# Reading a minibinder's interface with cerevisin

The target is the inhibitor I9 domain of cerevisin from Saccharomyces cerevisiae: RYIIVFKRGAPQEEIDFHKENVQQAQLQSVENLSAEDAFFISTKDTSLSTSEAGGIQDSFNIDNLFSGYIGYFTQEIVDLIRQNPLVDFVERDSIVE

The starting binder has 64 residues: SIDYTAIFRKFVRESGLSEDSAIRIFVRFIARTEDMSEKEFNQKFDFYYNKYRRIALAELARQQ

Folding the sequences together gives this model.
Amino acid sequence: RYIIVFKRGAPQEEIDFHKENVQQAQLQSVENLSAEDAFFISTKDTSLSTSEAGGIQDSFNIDNLFSGYIGYFTQEIVDLIRQNPLVDFVERDSIVE
Amino acid sequence: SIDYTAIFRKFVRESGLSEDSAIRIFVRFIARTEDMSEKEFNQKFDFYYNKYRRIALAELARQQ
Repeated sequence: RYIIVFKRGAPQEEIDFHKENVQQAQLQSVENLSAEDAFFISTKDTSLSTSEAGGIQDSFNIDNLFSGYIGYFTQEIVDLIRQNPLVDFVERDSIVE
Repeated sequence: SIDYTAIFRKFVRESGLSEDSAIRIFVRFIARTEDMSEKEFNQKFDFYYNKYRRIALAELARQQ
């Protein structure tokens, strides 16, 4: 599970477009995976697993301070997210539950 | 309904971290609590808030 934080001041319209692109790219990335891929193991073995395709699970917006989203992504998509100029940082969040 | 802005301002003040350093820790608090009902959040607030506050204080000590 990954946490994505946007740069302060990133325009909301550009944020919305980025999140739409990420969701579509994640769907395509998962369609290309084998059934034994580590992505499916990491998402299916947790009590907090969402859909098989993963993607954005939830979003947060802390008024005038910072915003971001949380989700499950393939390494291919994490790398794409890190390259986006709107993104300040990406954090891997290990969840026991 | 959860006022994360107010909680974050308190977190920055109590930890002594810069906002940028505090954000990196506080987003984990958001991640642990964002799917909670308001009732569950109120019951578990002290546990999770103090957990990440202690992590932030340790980070401040490491930076010095």

The site lies mostly on the target's strands, where Ile3, Val5, Phe60, Ile62, Leu65, Phe66 and Phe89 form a hydrophobic patch bordered by charged Arg1, Arg8, Asp58, Asp63, Glu91 and Asp93. The binder meets it mainly through helix 2, helped by helix 1 and a loop.

All structures and binding changes here come from computation, with nothing measured. Each step makes swaps in the incumbent, the best binder so far, and is judged against it. Only improvements carry forward.

## Step 1: Val27 to tyrosine

Tyrosine in place of Val27 renders the binder less potent in the model. This helix 2 valine nestles against the target's Ile3, Val5, Phe60 and Phe66. Tyrosine reaches target Phe89 and hydrogen-bonds to Glu91 but abandons Phe60 and Phe66, suggesting it is too long for this spot.

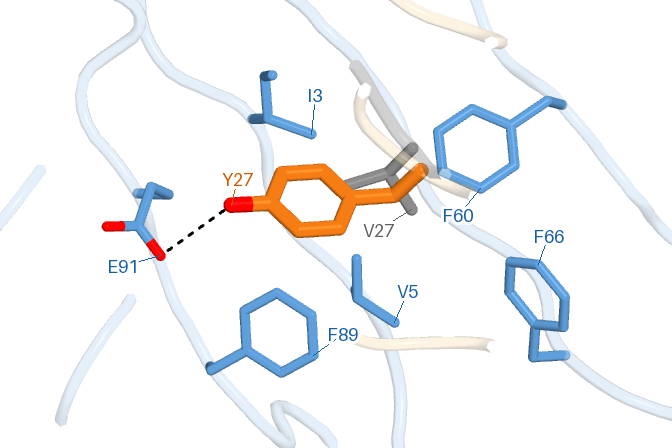
Binder Val27 (gray) and its tyrosine replacement (orange), with target residues including Phe60, Phe66 and Glu91 (blue). The close-ups each come from a single predicted structure, whose polar contacts are dashed; the text counts only contacts that most of the models share.

## Step 2: Arg28 to histidine, Asp35 to arginine

Given histidine in place of Arg28 and arginine in place of Asp35, predicted binding rises. Position 28, on helix 2, trades a salt bridge with target Glu91 for contact with Ile3 and a hydrogen bond to Asp93. Loop position 35, previously unengaged, now pairs with target Asp58 and hydrogen-bonds to the Gln57 backbone. Either swap could be responsible, and both enter the incumbent.

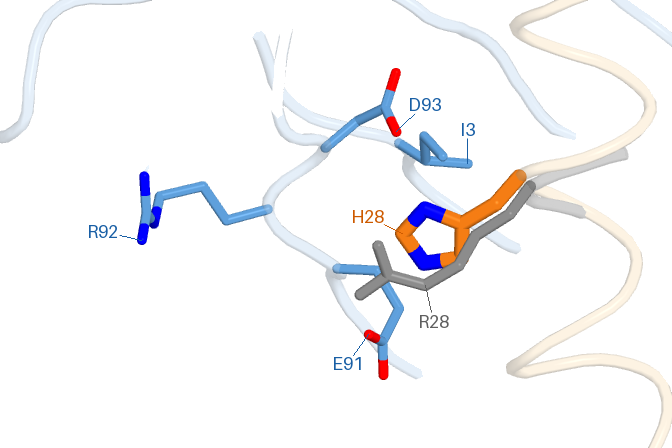
Histidine in place of Arg28, with target Ile3, Glu91 and Asp93.

## Step 3: Tyr4 to leucine

According to the structural model, leucine in place of Tyr4 sharply decreases binding. Position 4 loses its hold on target Ile62, and the binder sits differently. The larger ring may be needed to anchor helix 1.

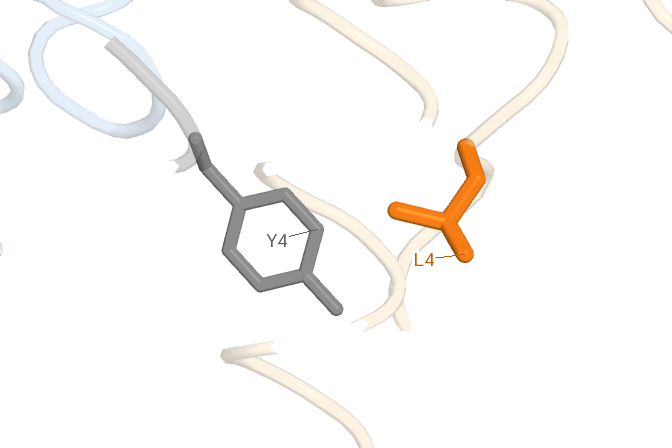
Leucine in place of Tyr4, with the incumbent overlaid on the variant.

## Step 4: Glu19 to isoleucine

The predicted consequence of isoleucine in place of Glu19 is preserved binding. The salt bridge from helix 2 to target Arg8 disappears and the pose changes, so that bridge appears dispensable.

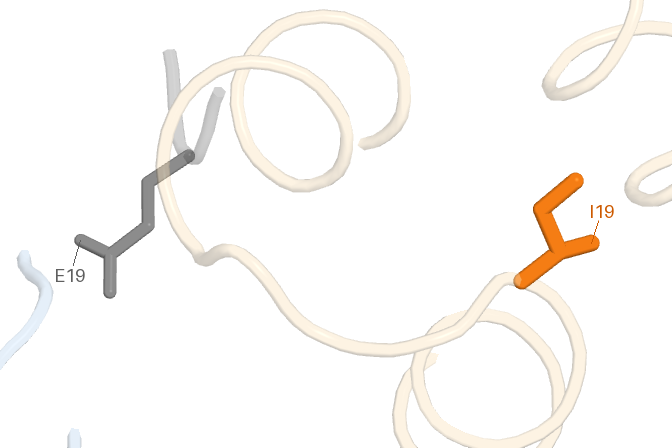
Isoleucine in place of Glu19, with the two binders superimposed.

## Step 5: Glu19 to phenylalanine, Tyr52 to isoleucine

Phenylalanine in place of Glu19, with isoleucine in place of Tyr52, is expected to render the binder less potent. Again the bridge to target Arg8 goes and the pose shifts. Position 52, on helix 3, has no lasting target contact either way, and the cost cannot be assigned to one swap.

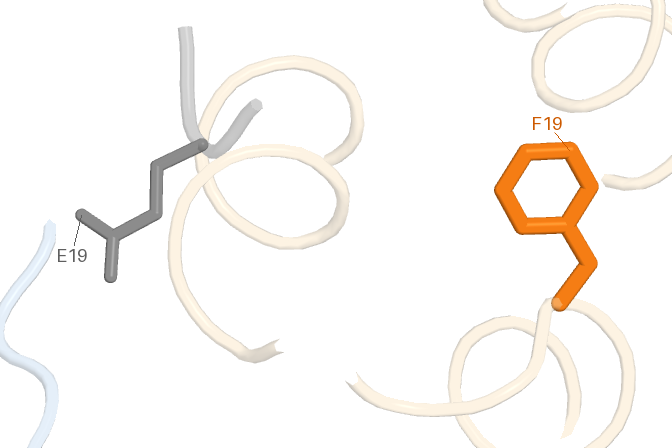
Phenylalanine in place of Glu19, with the incumbent overlaid on the variant.

## Step 6: Glu19 and Arg32 to tryptophan

Given tryptophan in place of both Glu19 and Arg32, modelled binding drops. Binder Trp19 finds target Leu65, while Trp32, on helix 2, meets target Ile95 and Glu97 and hydrogen-bonds to Asp93. These gains apparently fail to offset the added bulk or the lost salt bridges to target Arg8 and Asp93.

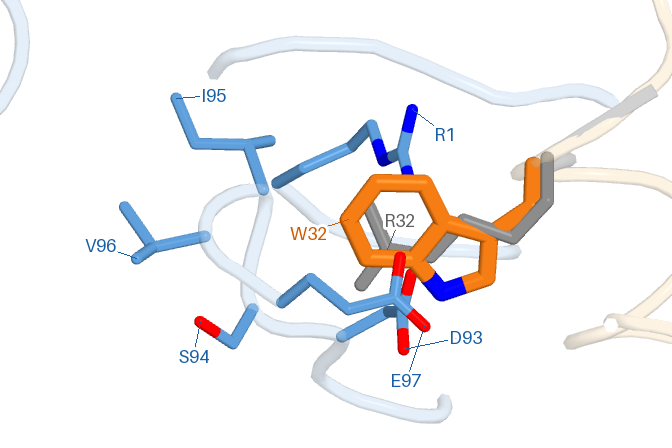
Tryptophan in place of Arg32, with target Asp93, Ile95 and Glu97.

## Step 7: Tyr52 to threonine

In the model, threonine in place of Tyr52 leaves binding essentially unaffected. Neither residue holds the target, and binder Arg32 loses its hydrogen bond to the target's Ser94 backbone at no evident cost.

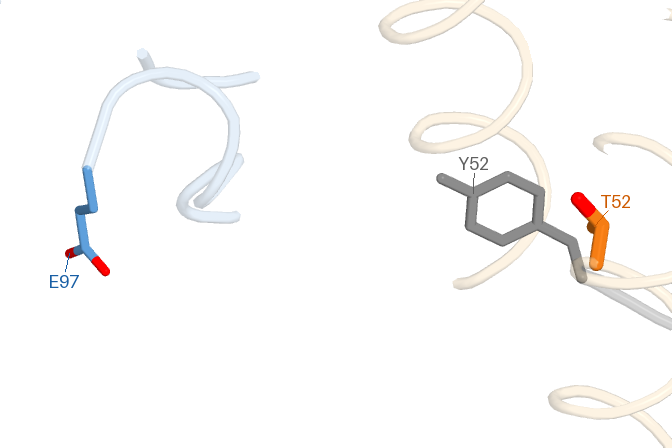
Threonine in place of Tyr52, with target Glu97.

## Step 8: Val12 to isoleucine

The computed result of isoleucine in place of Val12 is preserved binding. That is unsurprising for one extra carbon at a position that engages the target in neither form.

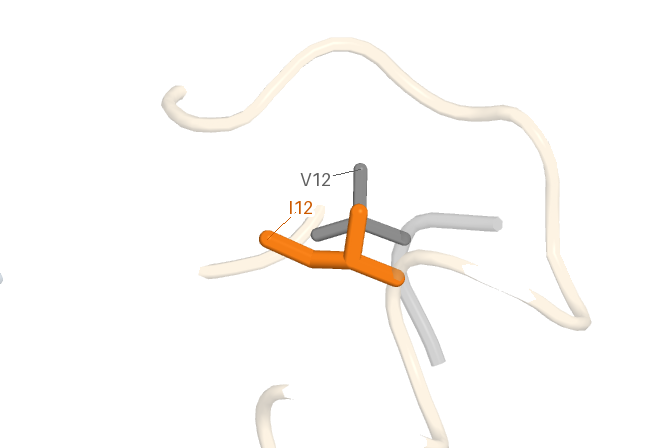
Isoleucine in place of the binder's Val12.

## Step 9: Ala31 to leucine, Tyr48 to lysine

Leucine in place of Ala31, with lysine in place of Tyr48, lowers the binder's predicted potency. Position 31 on helix 2 leaves target Ile3, position 48 on helix 3 stops grazing target Glu97, and the binder repositions. Leucine may crowd a close fit, though the lysine could also be at fault.

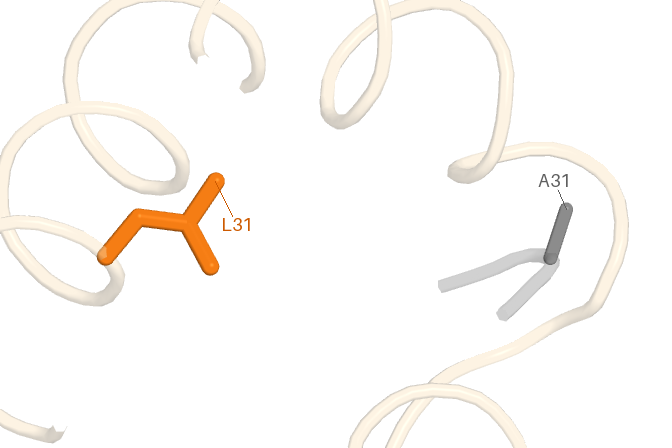
Leucine in place of Ala31, with the two binders superimposed.

## Step 10: Arg35 to lysine

Given lysine in place of Arg35, predicted binding stays level. Lysine keeps the positive charge but lets go of target Gln57 and Asp58, so those particular contacts seem not to explain step 2.

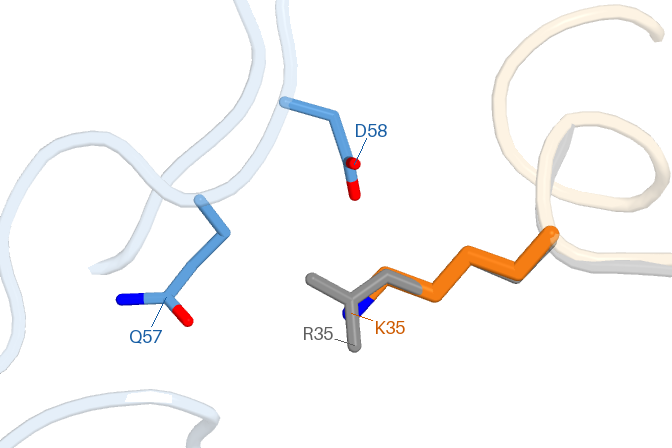
Lysine in place of Arg35, with target Gln57 and Asp58.

## Step 11: Arg32 to methionine

According to the model, methionine in place of Arg32 leaves binding about the same. Arginine's links to target Asp93 and Ser94 give way to a faint touch on Arg1. Losing this salt bridge is thus unlikely to explain step 6 by itself.

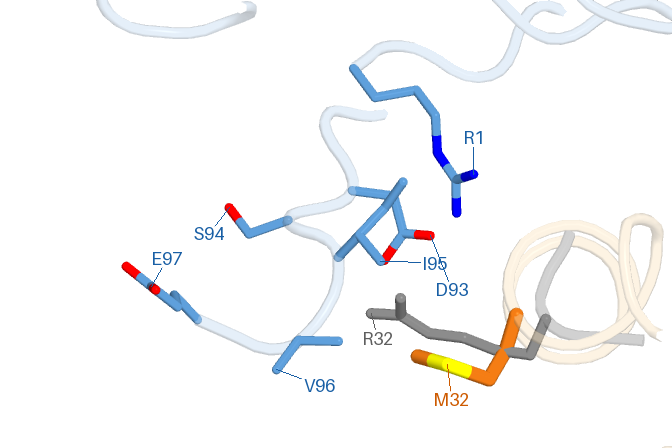
Methionine in place of Arg32, with target Arg1, Asp93 and Ser94.

## Step 12: Val27 to asparagine

The predicted consequence of asparagine in place of Val27 is greatly weakened binding. Valine rests on target Ile3, Phe60 and Phe66, whereas the variant cannot be placed reliably. Burying a polar amide among those hydrophobic groups is probably too costly.

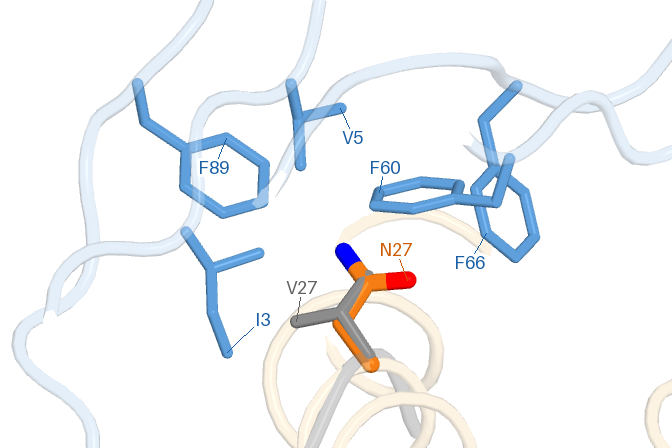
Asparagine in place of Val27, laid onto the incumbent's pose beside target Ile3, Phe60 and Phe66.

## Step 13: Phe8 to tyrosine

Tyrosine in place of Phe8 renders the binder neither more nor less potent in the model. Both rings reach from helix 1 to target Leu65 and Phe66, and the hydroxyl seems to add nothing.

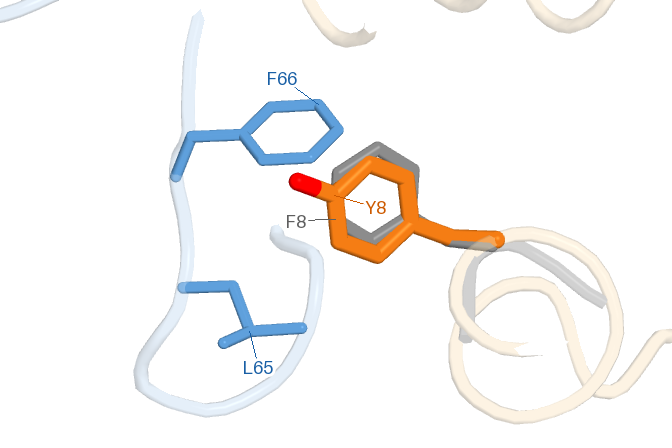
Tyrosine in place of Phe8, with target Leu65 and Phe66.

## Step 14: Tyr52 to lysine

Given lysine in place of Tyr52, computed binding drops steeply. No trustworthy binding arrangement emerges, which contacts cannot explain, since the tyrosine has no stable partner on the target. With threonine tolerated, lysine's charge may be disturbing the binder's own fold.

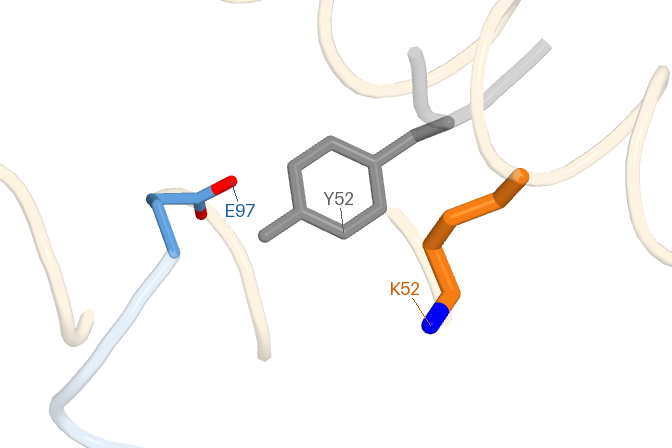
Lysine in place of Tyr52, laid onto the incumbent's pose near target Glu97.

## Step 15: Val27 to isoleucine, Arg35 to lysine

The model finds that isoleucine in place of Val27, with lysine in place of Arg35, leaves binding much as it is. Isoleucine keeps valine's partners and adds target Val5 and Phe89, while lysine only brushes Gln57 and Asp58. Since lysine alone is neutral, isoleucine probably is too.

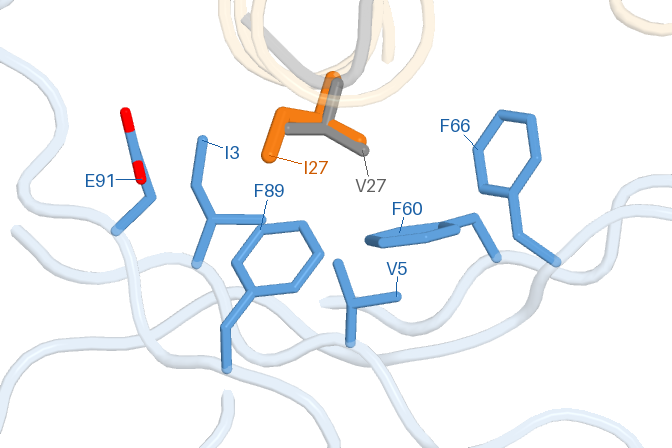
Isoleucine in place of Val27, with target Val5, Phe60, Phe66 and Phe89.

## Step 16: Thr5 to alanine

The expected consequence of alanine in place of Thr5 is strengthened binding. Both lie against target Asp63, so that contact offers no explanation. Alanine favors helices more than threonine does and may steady helix 1. It joins the incumbent.

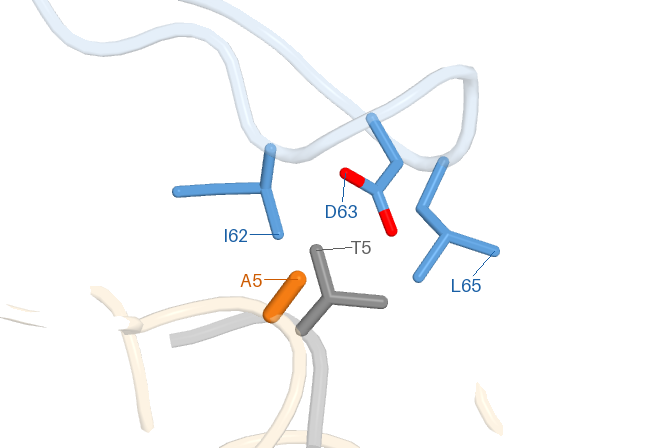
Alanine in place of Thr5, with target Ile62, Asp63 and Leu65.

## Step 17: Phe47 to asparagine

Asparagine in place of Phe47 leaves predicted potency about unchanged. This helix 3 position gives up only a glancing contact with target Glu97.

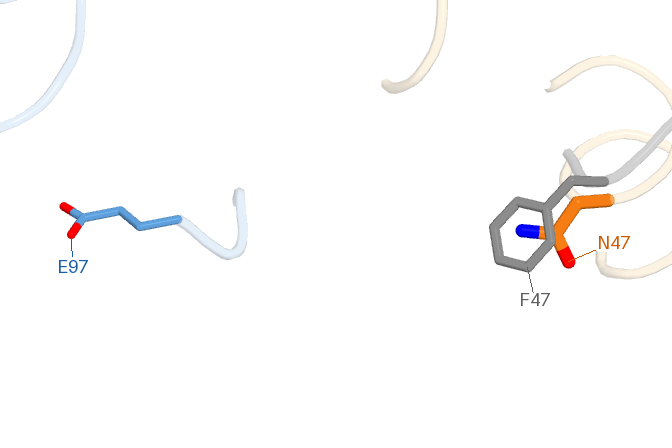
Asparagine in place of Phe47, with target Glu97.

## Step 18: Glu34 to isoleucine

Given isoleucine in place of Glu34, modelled binding rises. The loop glutamate holds a negative charge against target Asp58, and isoleucine keeps the contact while presumably relieving the repulsion. Binder Ala31 also settles onto target Ile70, and binder Arg35 onto target Asp58. The swap is kept.

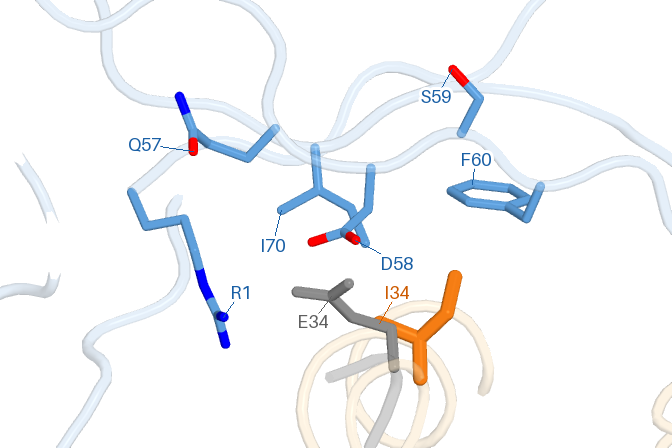
Isoleucine in place of Glu34, with target Asp58 and Ile70.

## Step 19: Arg24 to tyrosine

According to the model, tyrosine in place of Arg24 has little effect on binding. Both reach target Phe89 from helix 2, and the ring's contact with target Glu91 may offset the salt bridge lost there. Arginine stays.

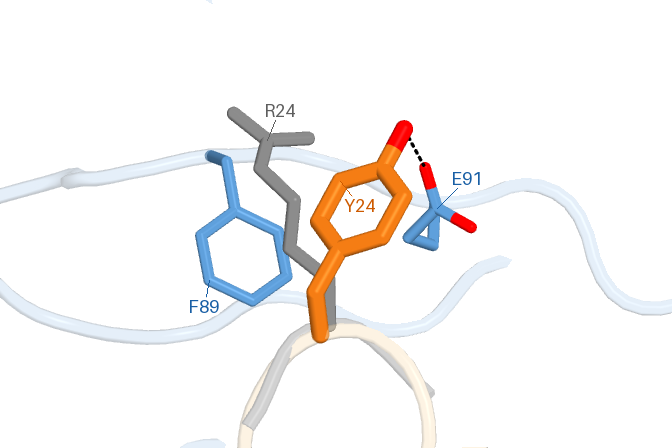
Tyrosine in place of Arg24, with target Phe89 and Glu91.

## What this target wants

The best design carries Ala5, His28, Ile34 and Arg35, and is predicted to bind far better than the start: SIDYAAIFRKFVRESGLSEDSAIRIFVHFIARTIRMSEKEFNQKFDFYYNKYRRIALAELARQQ

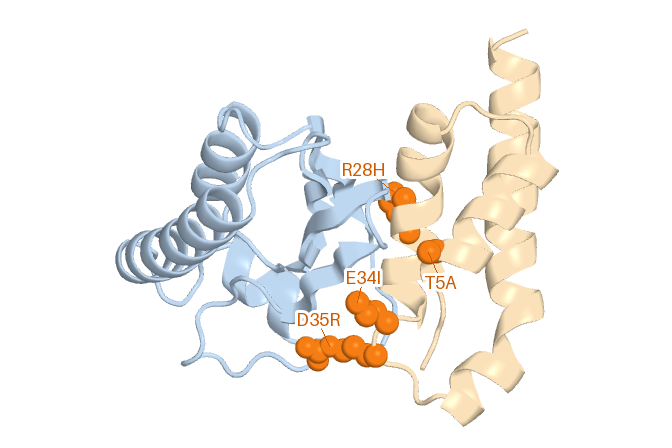
The final complex, with the target pale blue, the binder pale orange and the changed side chains as orange spheres.

The predictions favor a hydrophobic face on binder helix 2, with Ile23, Val27, Ile30 and Ala31 covering the target's patch. Position 27 suits valine or isoleucine, and position 31 may need to stay small. On helix 1, they favor tyrosine at 4 against target Ile62, alanine at 5, and either phenylalanine or tyrosine at 8.

At the rim, they favor an uncharged, hydrophobic residue at binder position 34 beside target Asp58, and histidine at 28 together with a positive residue at 35. The salt bridges from binder positions 19, 24, 32 and 35 each appear replaceable.

The models argue against tyrosine or asparagine at 27, leucine at 4, an acid at 34, and the tested pairs that put large aromatics at 19. They also disfavor lysine at 52, a reminder that a position can matter without gripping the target.